# Side-chain changes in an antibody Fv against YloU

The target is the putative alkaline shock family protein YloU from Nocardiopsis.

Target sequence, possibly a single domain (residues cited without a prefix): MIEKAAARAVGEVPGARAARSRAARARVSGEVVLLRLRVEVDYPRPTRQVAQAVREHVKNRLEWITGKQVHHIDIEIAELVR

Starting Fv (heavy chain HC and light chain LC, each numbered sequentially): VH: DVQLQESGPSLVKPSQTLSLTCSVTGDSVTSRDWSWIRKFPGNRLEYMGYVISSGLTGYNPSLKSRISITRDTSKNQYYLDLNSVTTEDTATYYCANFYLDYWGQGTLVTVSA VL: DIVLTQSPATLSVTPGNSVSLSCRASQSVDIELHWYQQKSHESPRLLIKAISLRLSGIPSRFSGSGSGTDFTLSINSVETEDFGMYFCQQSYSRPVTFGGGTKLEIK

This is the structural model for those sequences.
């Protein structure tokens, strides 16, 4: 649920999409969520800017849909897609 | 609390560009993600597009060649431009946040010769 | 695009009675199904998000349920202020889409 919602939220950022496998992993401790995301970024978009946009957007999106606090998001750039 | 107010012309001629403004109060326009939605006669709602806090935009594919959403941080506003309008673009236009949980009051735009 | 089909198109009810409004999605939308109320000359008002999560200030007589592709908004003991249009909306896939609406009117 949280992991699927996180993966969908990545795709809402222009130039990003969730990786095909292990796109999102969540650890939930009470009302706090820790996320790890694997993200593909469209080349030649600046990957740091896209990663920051993904982090901010996914945090806000998940907090909205779940009511939980997203404390930390680790982002791995799994692929640069031409 | 965040408040949204649409403004712009109520009448636009066919083939022109429809340009609307959403004035944001209670938060910075760059702190949140924003949307445009329209409601046609007959109660059909259509999501038009969004701008996220970083300035990147996403558009409904049905409008992609005609739509532009931009922001002006100094005026704390974001904008809708819809090019090459026809009478089928007559609708009430709403600004809203990305999640569509708060909306402006809406503005009716009529496209007529 | 994901199509949301609402039924009935119009629902006439005497205040005090309970009603259920249906929304069907053309594919699974997971939990990304939301319900709005729109009264004449007003903006849409989000009532329930994520199938069943009632927003602050929404009366407890409103409830949402469902899963998969079939969703229901229930209003127990309808009050006169509840009459108007009701829309479902999905945020599972872009572009987000709305149902065609159900008009709730006095019998």
């Amino acid at each position: 649920m949280i992991e699927k919602a996180a993966a969908r939220a990545v795709g809402e950022v222009p130039g990003a999409r969730a990786a095909r496998s292990r796109a999102a992993r969540a650890r939930v401790s009470g009302e706090v969520v820790l996320l790890r995301l694997r993200v593909e970024v469209d080349y030649p978009r600046p990957t740091r800017q896209v990663a920051q946009a993904v982090r901010e957007h996914v945090k806000n999106r998940l907090e909205w849909i779940t009511g939980k606090q997203v404390h930390h998001i680790d982002i791995e750039i799994a692929e640069l897609v031409r | 609390d965040v408040q949204l107010q649409e403004s712009g012309p109520s009448l636009v001629k066919p083939s022109q560009t429809l340009s609307l403004t959403c004035s944001v109060t209670g938060d910075s326009v760059t702190s949140r993600d924003w949307s445009w939605i329209r409601k046609f006669p007959g109660n059909r709602l259509e999501y038009m597009g969004y701008v996220i806090s970083s300035g990147l935009t996403g558009y409904n594919p049905s409008l992609k060649s005609r739509i532009s959403i931009t922001r002006d941080t100094s005026k704390n506003q974001y904008y809708l431009d819809l090019n090459s309008v026809t009478t089928e673009d007559t609708a009430t236009y709403y600004c809203a946040n990305f999640y569509l949980d708060y909306w402006g009051q809406g503005t009716l735009v009529t496209v007529s010769a | 695009d994901i199509v949301l089909t609402q039924s009935p198109a119009t629902l006439s009810v005497t205040p005090g009675n309970s009603v259920s409004l249906s929304c069907r999605a053309s594919q699974s939308v997971d939990i990304e199904l939301h319900w709005y109320q729109q009264k004449s000359h007003e903006s849409p008002r989000l009532l329930i998000k994520a199938i069943s999560l009632r927003l602050s200030g929404i009366p407890s007589r409103f409830s949402g349920s469902g899963s998969g592709t079939d969703f229901t908004l229930s209003i127990n003991s309808v009050e006169t202020e509840d009459f108007g249009m009701y829309f479902c909306q999905q945020s599972y896939s872009r572009p987000v889409t709305f149902g065609g609406g159900t008009k709730l009117e006095i019998k």

All structures and binding effects described here are computed, and none is measured.

## HC Y50F and LC Y92E

HC Y50, in CDR-H2, rests against target E12 and hydrogen-bonds to its backbone, while LC Y92, in CDR-L3, lies against R8. Carrying HC Y50F and LC Y92E, the binder is predicted to interact more weakly than its parent, the starting design.

LC E92 forms a salt bridge with R8, but HC F50, lacking a hydroxyl, leaves E12 for P14. Light-chain contacts with I65 and a backbone hydrogen bond to R61 also disappear. These losses probably outweigh the new charge pair.

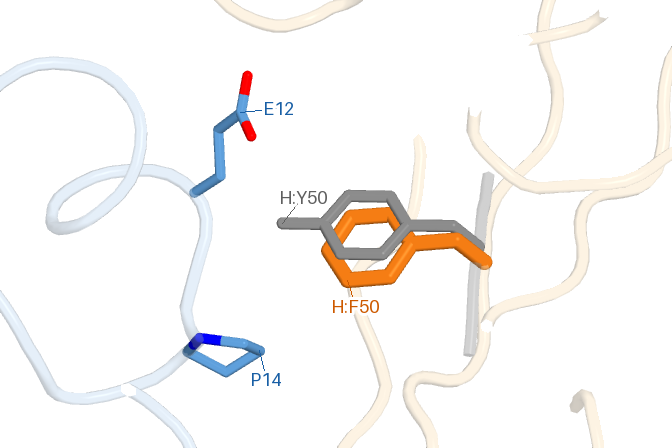
HC Y50F near target E12 and P14, with the old side chain gray, the new one orange and target residues blue. In every panel, a dashed line is a polar contact in that particular model; only those that persist from model to model count as bonds in the text.

## HC Y99R

HC Y99, in CDR-H3, lies across helical N60, R61 and W64 and hydrogen-bonds to the R61 backbone. The prediction is that HC Y99R weakens binding.

The arginine retains W64 and bonds to the N60 backbone, but loses R61. A positive charge may be poorly suited to a site beside a target arginine.

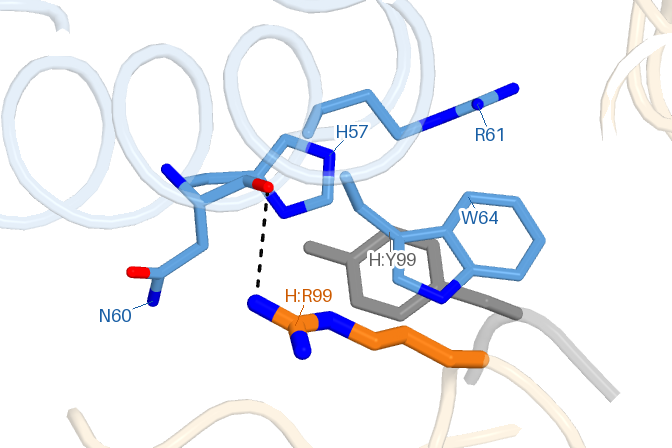
HC Y99R with target H57, N60, R61 and W64.

## HC I52Q, HC L56F and LC E32D

In CDR-H2, HC I52 grazes V13, P14 and A53, and HC L56 rests on P14. LC E32, in CDR-L1, contacts I65 and forms salt bridges with R8 and R61. The combined consequence of HC I52Q, HC L56F and LC E32D is a large fall in predicted binding.

The complex cannot be modelled reliably. A polar group in a nonpolar patch, a bulkier ring and a shorter acid are all plausible causes.

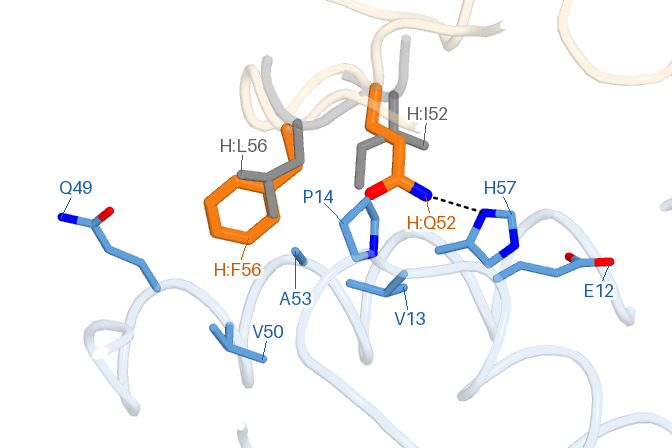
HC I52Q and HC L56F around target V13, P14 and A53.

## HC T57S, HC F98Y and HC D101E

HC T57 only brushes P14. In CDR-H3, HC F98 lies against E12 and H57, and HC D101 contacts and hydrogen-bonds to W64. With HC T57S, HC F98Y and HC D101E, predicted binding comes out stronger, and this candidate becomes the parent.

HC Y98 keeps H57 and adds a hydrogen bond to E12, while the other two positions retain their contacts. LC R94 gains a bond to the G11 backbone, and LC S91 loses one to R61. Pairing a hydroxyl with the target's acid is a plausible benefit, although no change is isolated.

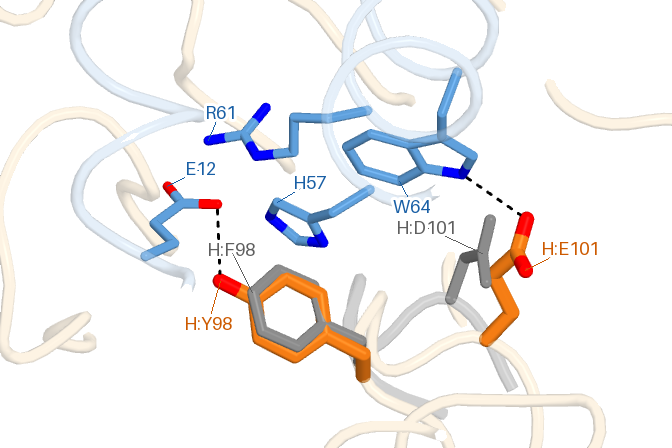
HC F98Y and HC D101E with target E12, H57, R61 and W64.

## HC D33H and HC Y99R

HC D33, in CDR-H1, hydrogen-bonds to H57, and HC Y99 spans N60, R61 and W64. HC D33H and HC Y99R, when placed in the parent, shift predicted binding unfavorably.

HC H33 keeps the hydrogen bond and also packs against H57, while HC R99 again loses R61. Since the arginine is unfavorable alone, it may account for the decline.

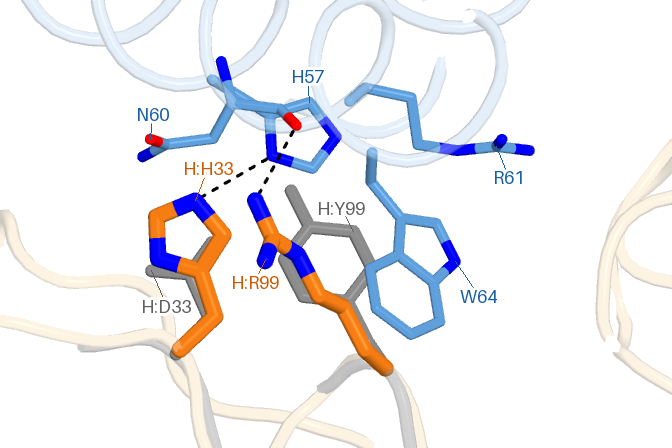
HC D33H and HC Y99R beside target H57, N60, R61 and W64.

## LC H34Y and LC L53D

LC H34, in CDR-L1, sits against W64, and LC L53, in CDR-L2, grazes I65. Carrying LC H34Y and LC L53D, the binder forms a weaker predicted interaction than the parent.

LC Y34 reaches both W64 and I65, but LC D53 finds no lasting partner, and HC E101 loses its hydrogen bond to W64. The larger ring may disturb the fit around the tryptophan, or the acid may suit this nonpolar surface poorly.

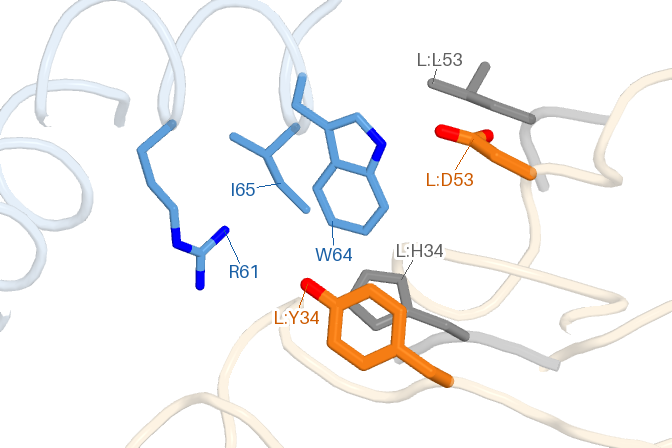
LC H34Y and LC L53D near target R61, W64 and I65.

## HC I52L

In the current parent, HC I52 rests on P14, in a target loop. HC I52L is expected to strengthen binding and is carried forward.

The leucine packs against neighbouring V13 instead. The two side chains are equal in size and both nonpolar, so the gain probably reflects shape: leucine branches farther from the backbone.

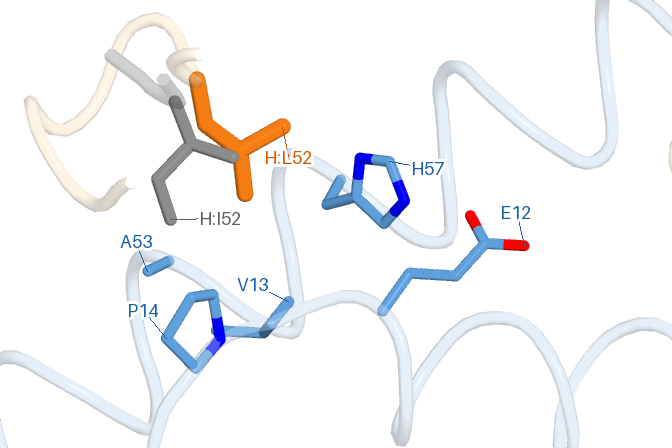
HC I52L with target V13, P14, A53 and H57.

## HC L52T

HC L52 now supplies the contact with V13. The computed consequence of HC L52T is much poorer binding, and the leucine stays.

Threonine loses V13 and only skims P14. Shorter and more polar, it probably leaves this hydrophobic patch unfilled.

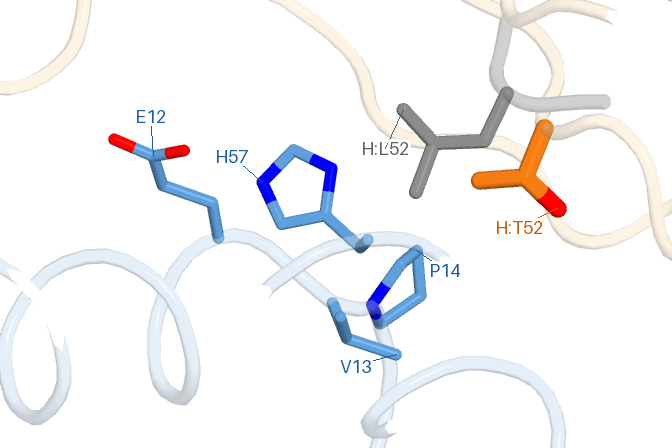
HC L52T near target E12, V13, P14 and H57.

## HC L56D, HC Y99M and LC I31R

HC L56 covers P14, HC Y99 engages R61 and W64, and LC I31, in CDR-L1, touches M1 and I65. With HC L56D, HC Y99M and LC I31R, predicted binding comes out far weaker than for the parent.

No dependable structure emerges. Placing charges against two nonpolar surfaces is a likely cost, though it cannot be separated from the effect of the methionine.

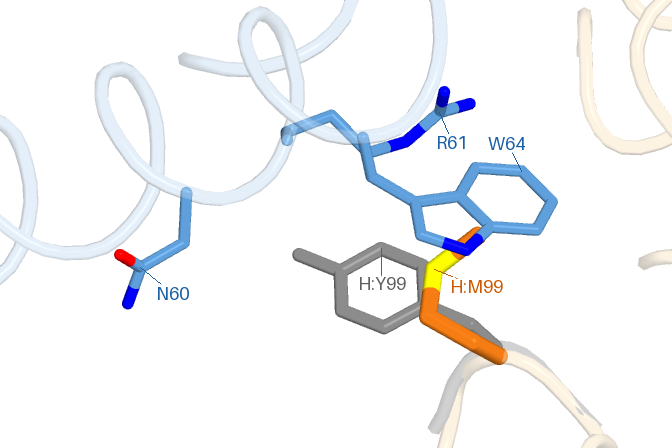
HC Y99M, overlaid on the parent's pose, with target N60, R61 and W64.

## HC D33G, HC G58S and LC Y92F

HC D33 now only grazes H57, as HC G58 in CDR-H2 does P14. LC Y92 lies against R8 and bonds to it through the backbone. HC D33G, HC G58S and LC Y92F, when placed in the parent, leave predicted binding about where it was and are not retained.

HC G33 has no stable contact, HC S58 remains marginal, and LC F92 keeps only the packing on R8. HC L52 gains H57 and HC Y99 gains N60, while LC E32 loses its salt bridge to R8. These shifts may cancel.

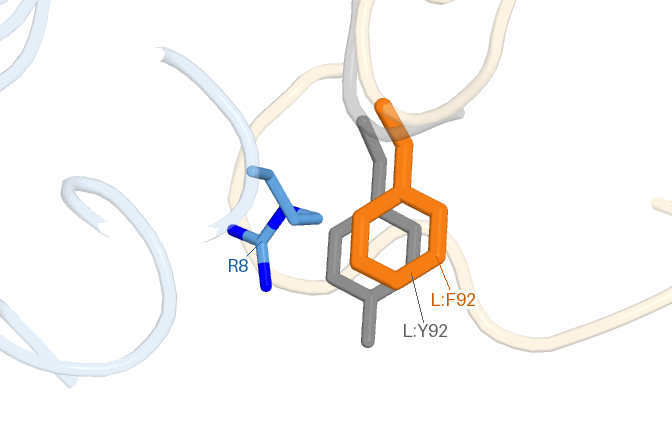
LC Y92F beside target R8.

## HC D33S and HC G58A

HC D33 and HC G58 sit at the margins of H57 and P14, respectively. Carrying HC D33S and HC G58A, the binder is predicted to interact more strongly, and this candidate becomes the parent.

HC S33 makes no lasting contact, and HC A58 still only brushes P14. Elsewhere, HC Y99 gains packing and a hydrogen bond with N60, and LC Y92 loses its backbone bond to R8. The preceding candidate also gains N60 without benefit, so contacts alone do not explain the result.

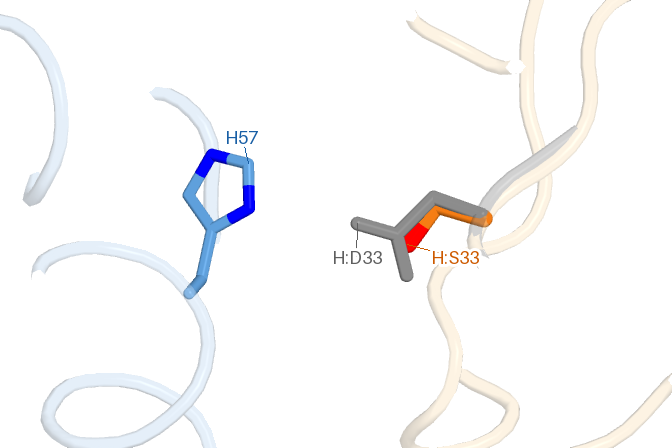
HC D33S near target H57.

## HC S54W

HC S54, in CDR-H2, sits against helical A53. The modelling suggests that HC S54W weakens binding.

Tryptophan keeps A53 and adds packing and a hydrogen bond with E56. These contacts do not account for the decline, though so large a ring may fit only with strain.

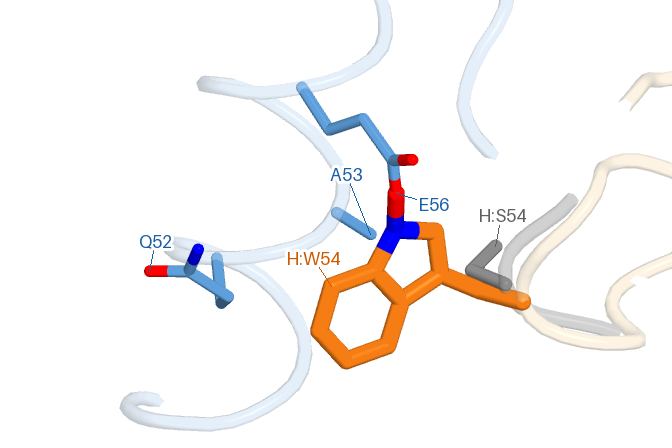
HC S54W with target Q52, A53 and E56.

## HC Y99E

HC Y99 covers N60, R61 and W64, hydrogen-bonding to N60 and to the backbones of N60 and R61. The computed consequence of HC Y99E is that binding roughly holds, and the parent is kept.

Glutamate retains only W64. HC L52 gains H57 and LC L46 gains W64, while HC E101 stops packing on W64. The ring is evidently replaceable. A negative charge near R61 may compensate, consistent with the poorer result for arginine, although no salt bridge appears.

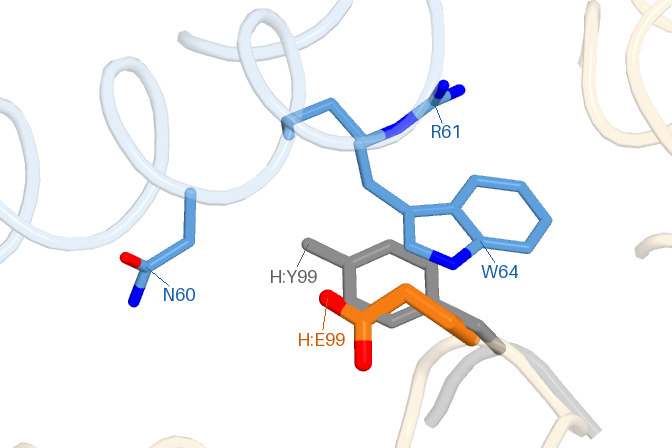
HC Y99E with target N60, R61 and W64.

## HC Y99I and LC Y92D

HC Y99 bonds to N60 and R61 and packs on W64, while LC Y92 rests on R8. With HC Y99I and LC Y92D, predicted binding comes out weaker than for the parent.

LC D92 adds a salt bridge and a backbone hydrogen bond to R8, but HC I99 keeps only W64. Isoleucine offers neither tyrosine's hydrogen bonds nor glutamate's charge, which may explain the loss, though the aspartate could also contribute.

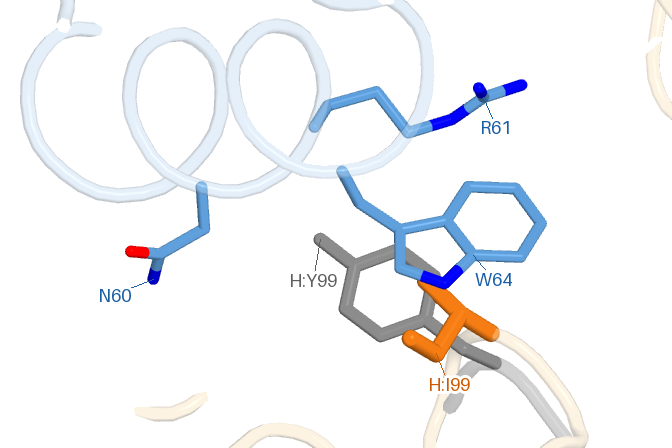
HC Y99I with target N60, R61 and W64.

## LC I31L

LC I31 touches M1 and I65. LC I31L, when placed in the parent, leaves predicted binding essentially unchanged and is not adopted.

Leucine keeps M1 and gives up I65. This position appears less sensitive to branching than HC 52.

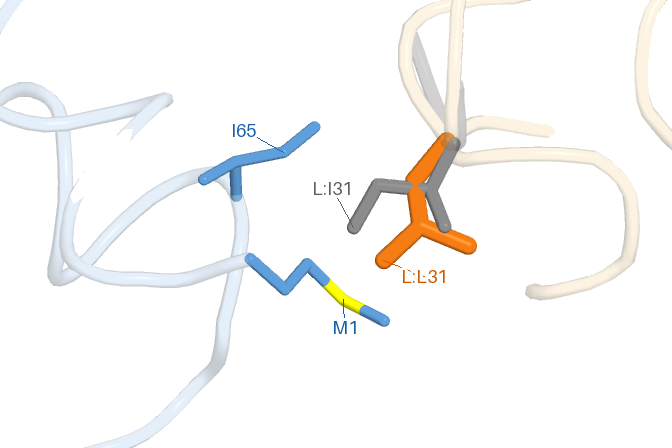
LC I31L near target M1 and I65.

## HC S57I and LC K49V

HC S57 skims P14, while the framework residue LC K49 lies along W64 and hydrogen-bonds to its backbone. Carrying HC S57I and LC K49V, the binder forms a far weaker predicted interaction than the parent.

HC I57 remains peripheral. LC V49 still touches W64 but cannot supply the hydrogen bond, and LC I31 loses I65. Removal of the lysine's long polar reach is the likelier cause, though it is not tested alone.

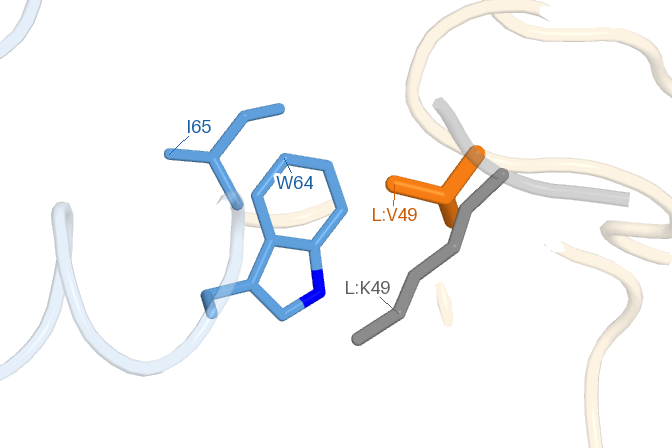
LC K49V with target W64 and I65.

## HC L56I, HC Y99N and LC Y92R

HC L56 rests on P14, HC Y99 on N60, R61 and W64, and LC Y92 on R8. Together, HC L56I, HC Y99N and LC Y92R are expected to weaken binding greatly.

HC I56 preserves the P14 contact, HC N99 retains only W64, and LC R92 brings a positive charge close to R8. Repulsion there probably compounds the loss of N60 and R61.

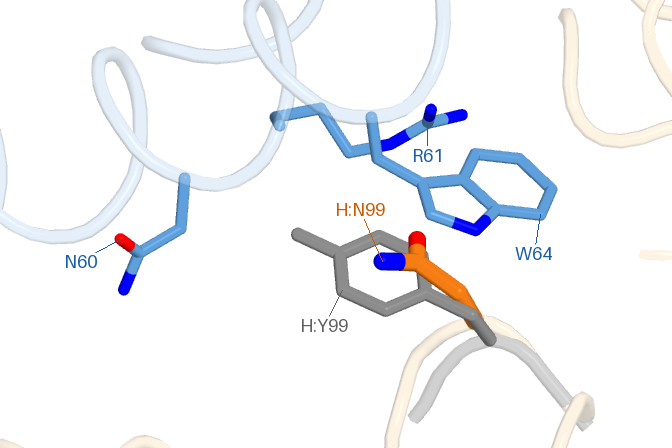
HC Y99N with target N60, R61 and W64.

## HC Y50R and LC A50L

HC Y50 hydrogen-bonds to the E12 backbone, and LC A50, in CDR-L2, grazes I65. The computed consequence of HC Y50R and LC A50L is much poorer binding.

HC R50 keeps the backbone bond, and LC L50 packs on I65. However, HC L56 loses P14, HC Y99 loses a bond to N60, and LC D30 loses its salt bridge to R8. Such scattered losses suggest that one or both changes displace the binder.

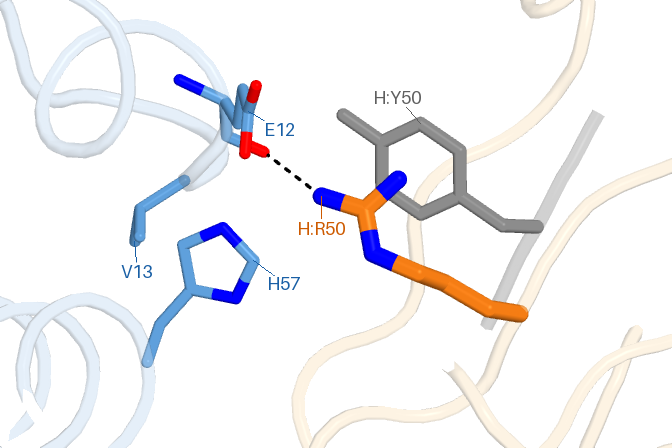
HC Y50R near target E12, V13 and H57.

## The resulting design

The best design carries HC D33S, HC I52L, HC T57S, HC G58A, HC F98Y and HC D101E, with the light chain unchanged. Its interface is modelled with confidence, and its predicted binding is far stronger than at the start.

Final sequence: VH: DVQLQESGPSLVKPSQTLSLTCSVTGDSVTSRSWSWIRKFPGNRLEYMGYVLSSGLSAYNPSLKSRISITRDTSKNQYYLDLNSVTTEDTATYYCANYYLEYWGQGTLVTVSA VL: DIVLTQSPATLSVTPGNSVSLSCRASQSVDIELHWYQQKSHESPRLLIKAISLRLSGIPSRFSGSGSGTDFTLSINSVETEDFGMYFCQQSYSRPVTFGGGTKLEIK

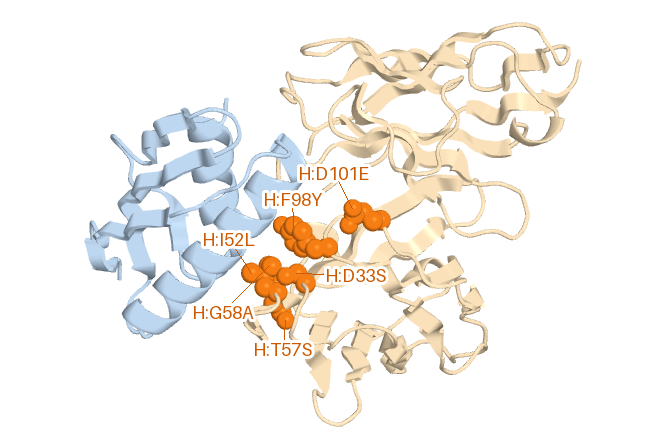
The final complex, with the target pale blue, the binder pale orange and side chains that differ from the start as orange spheres.

## What YloU asks of a binder

At the V13–P14 loop, the predictions favor aliphatic side chains. The clearest preference is for leucine at HC 52, over isoleucine and especially threonine, with HC L56 covering P14. Tyrosines at HC 50 and HC 98 hydrogen-bond to E12, and LC R94 engages G11 and E12. Serines at HC 53 and HC 54 meet E56 and A53, and small residues at HC 33, HC 57 and HC 58 accompany the predicted gains.

Along N60, R61 and W64, the predictions favor tyrosine at HC 99 and tolerate glutamate. W64 is held by HC E101, LC H34 and LC K49, which combine packing with hydrogen bonds. The acids LC D30 and LC E32 pair with R8 and R61, an aromatic ring at LC 92 lies against R8, and isoleucine or leucine at LC 31 covers M1.

The predictions disfavor arginine at HC 99 and tryptophan at HC 54. Combined changes also suggest avoiding positive charge beside R8, charges against the nonpolar patches, and loss of the backbone bonds to E12 and W64. An added contact or salt bridge does not by itself ensure stronger predicted binding.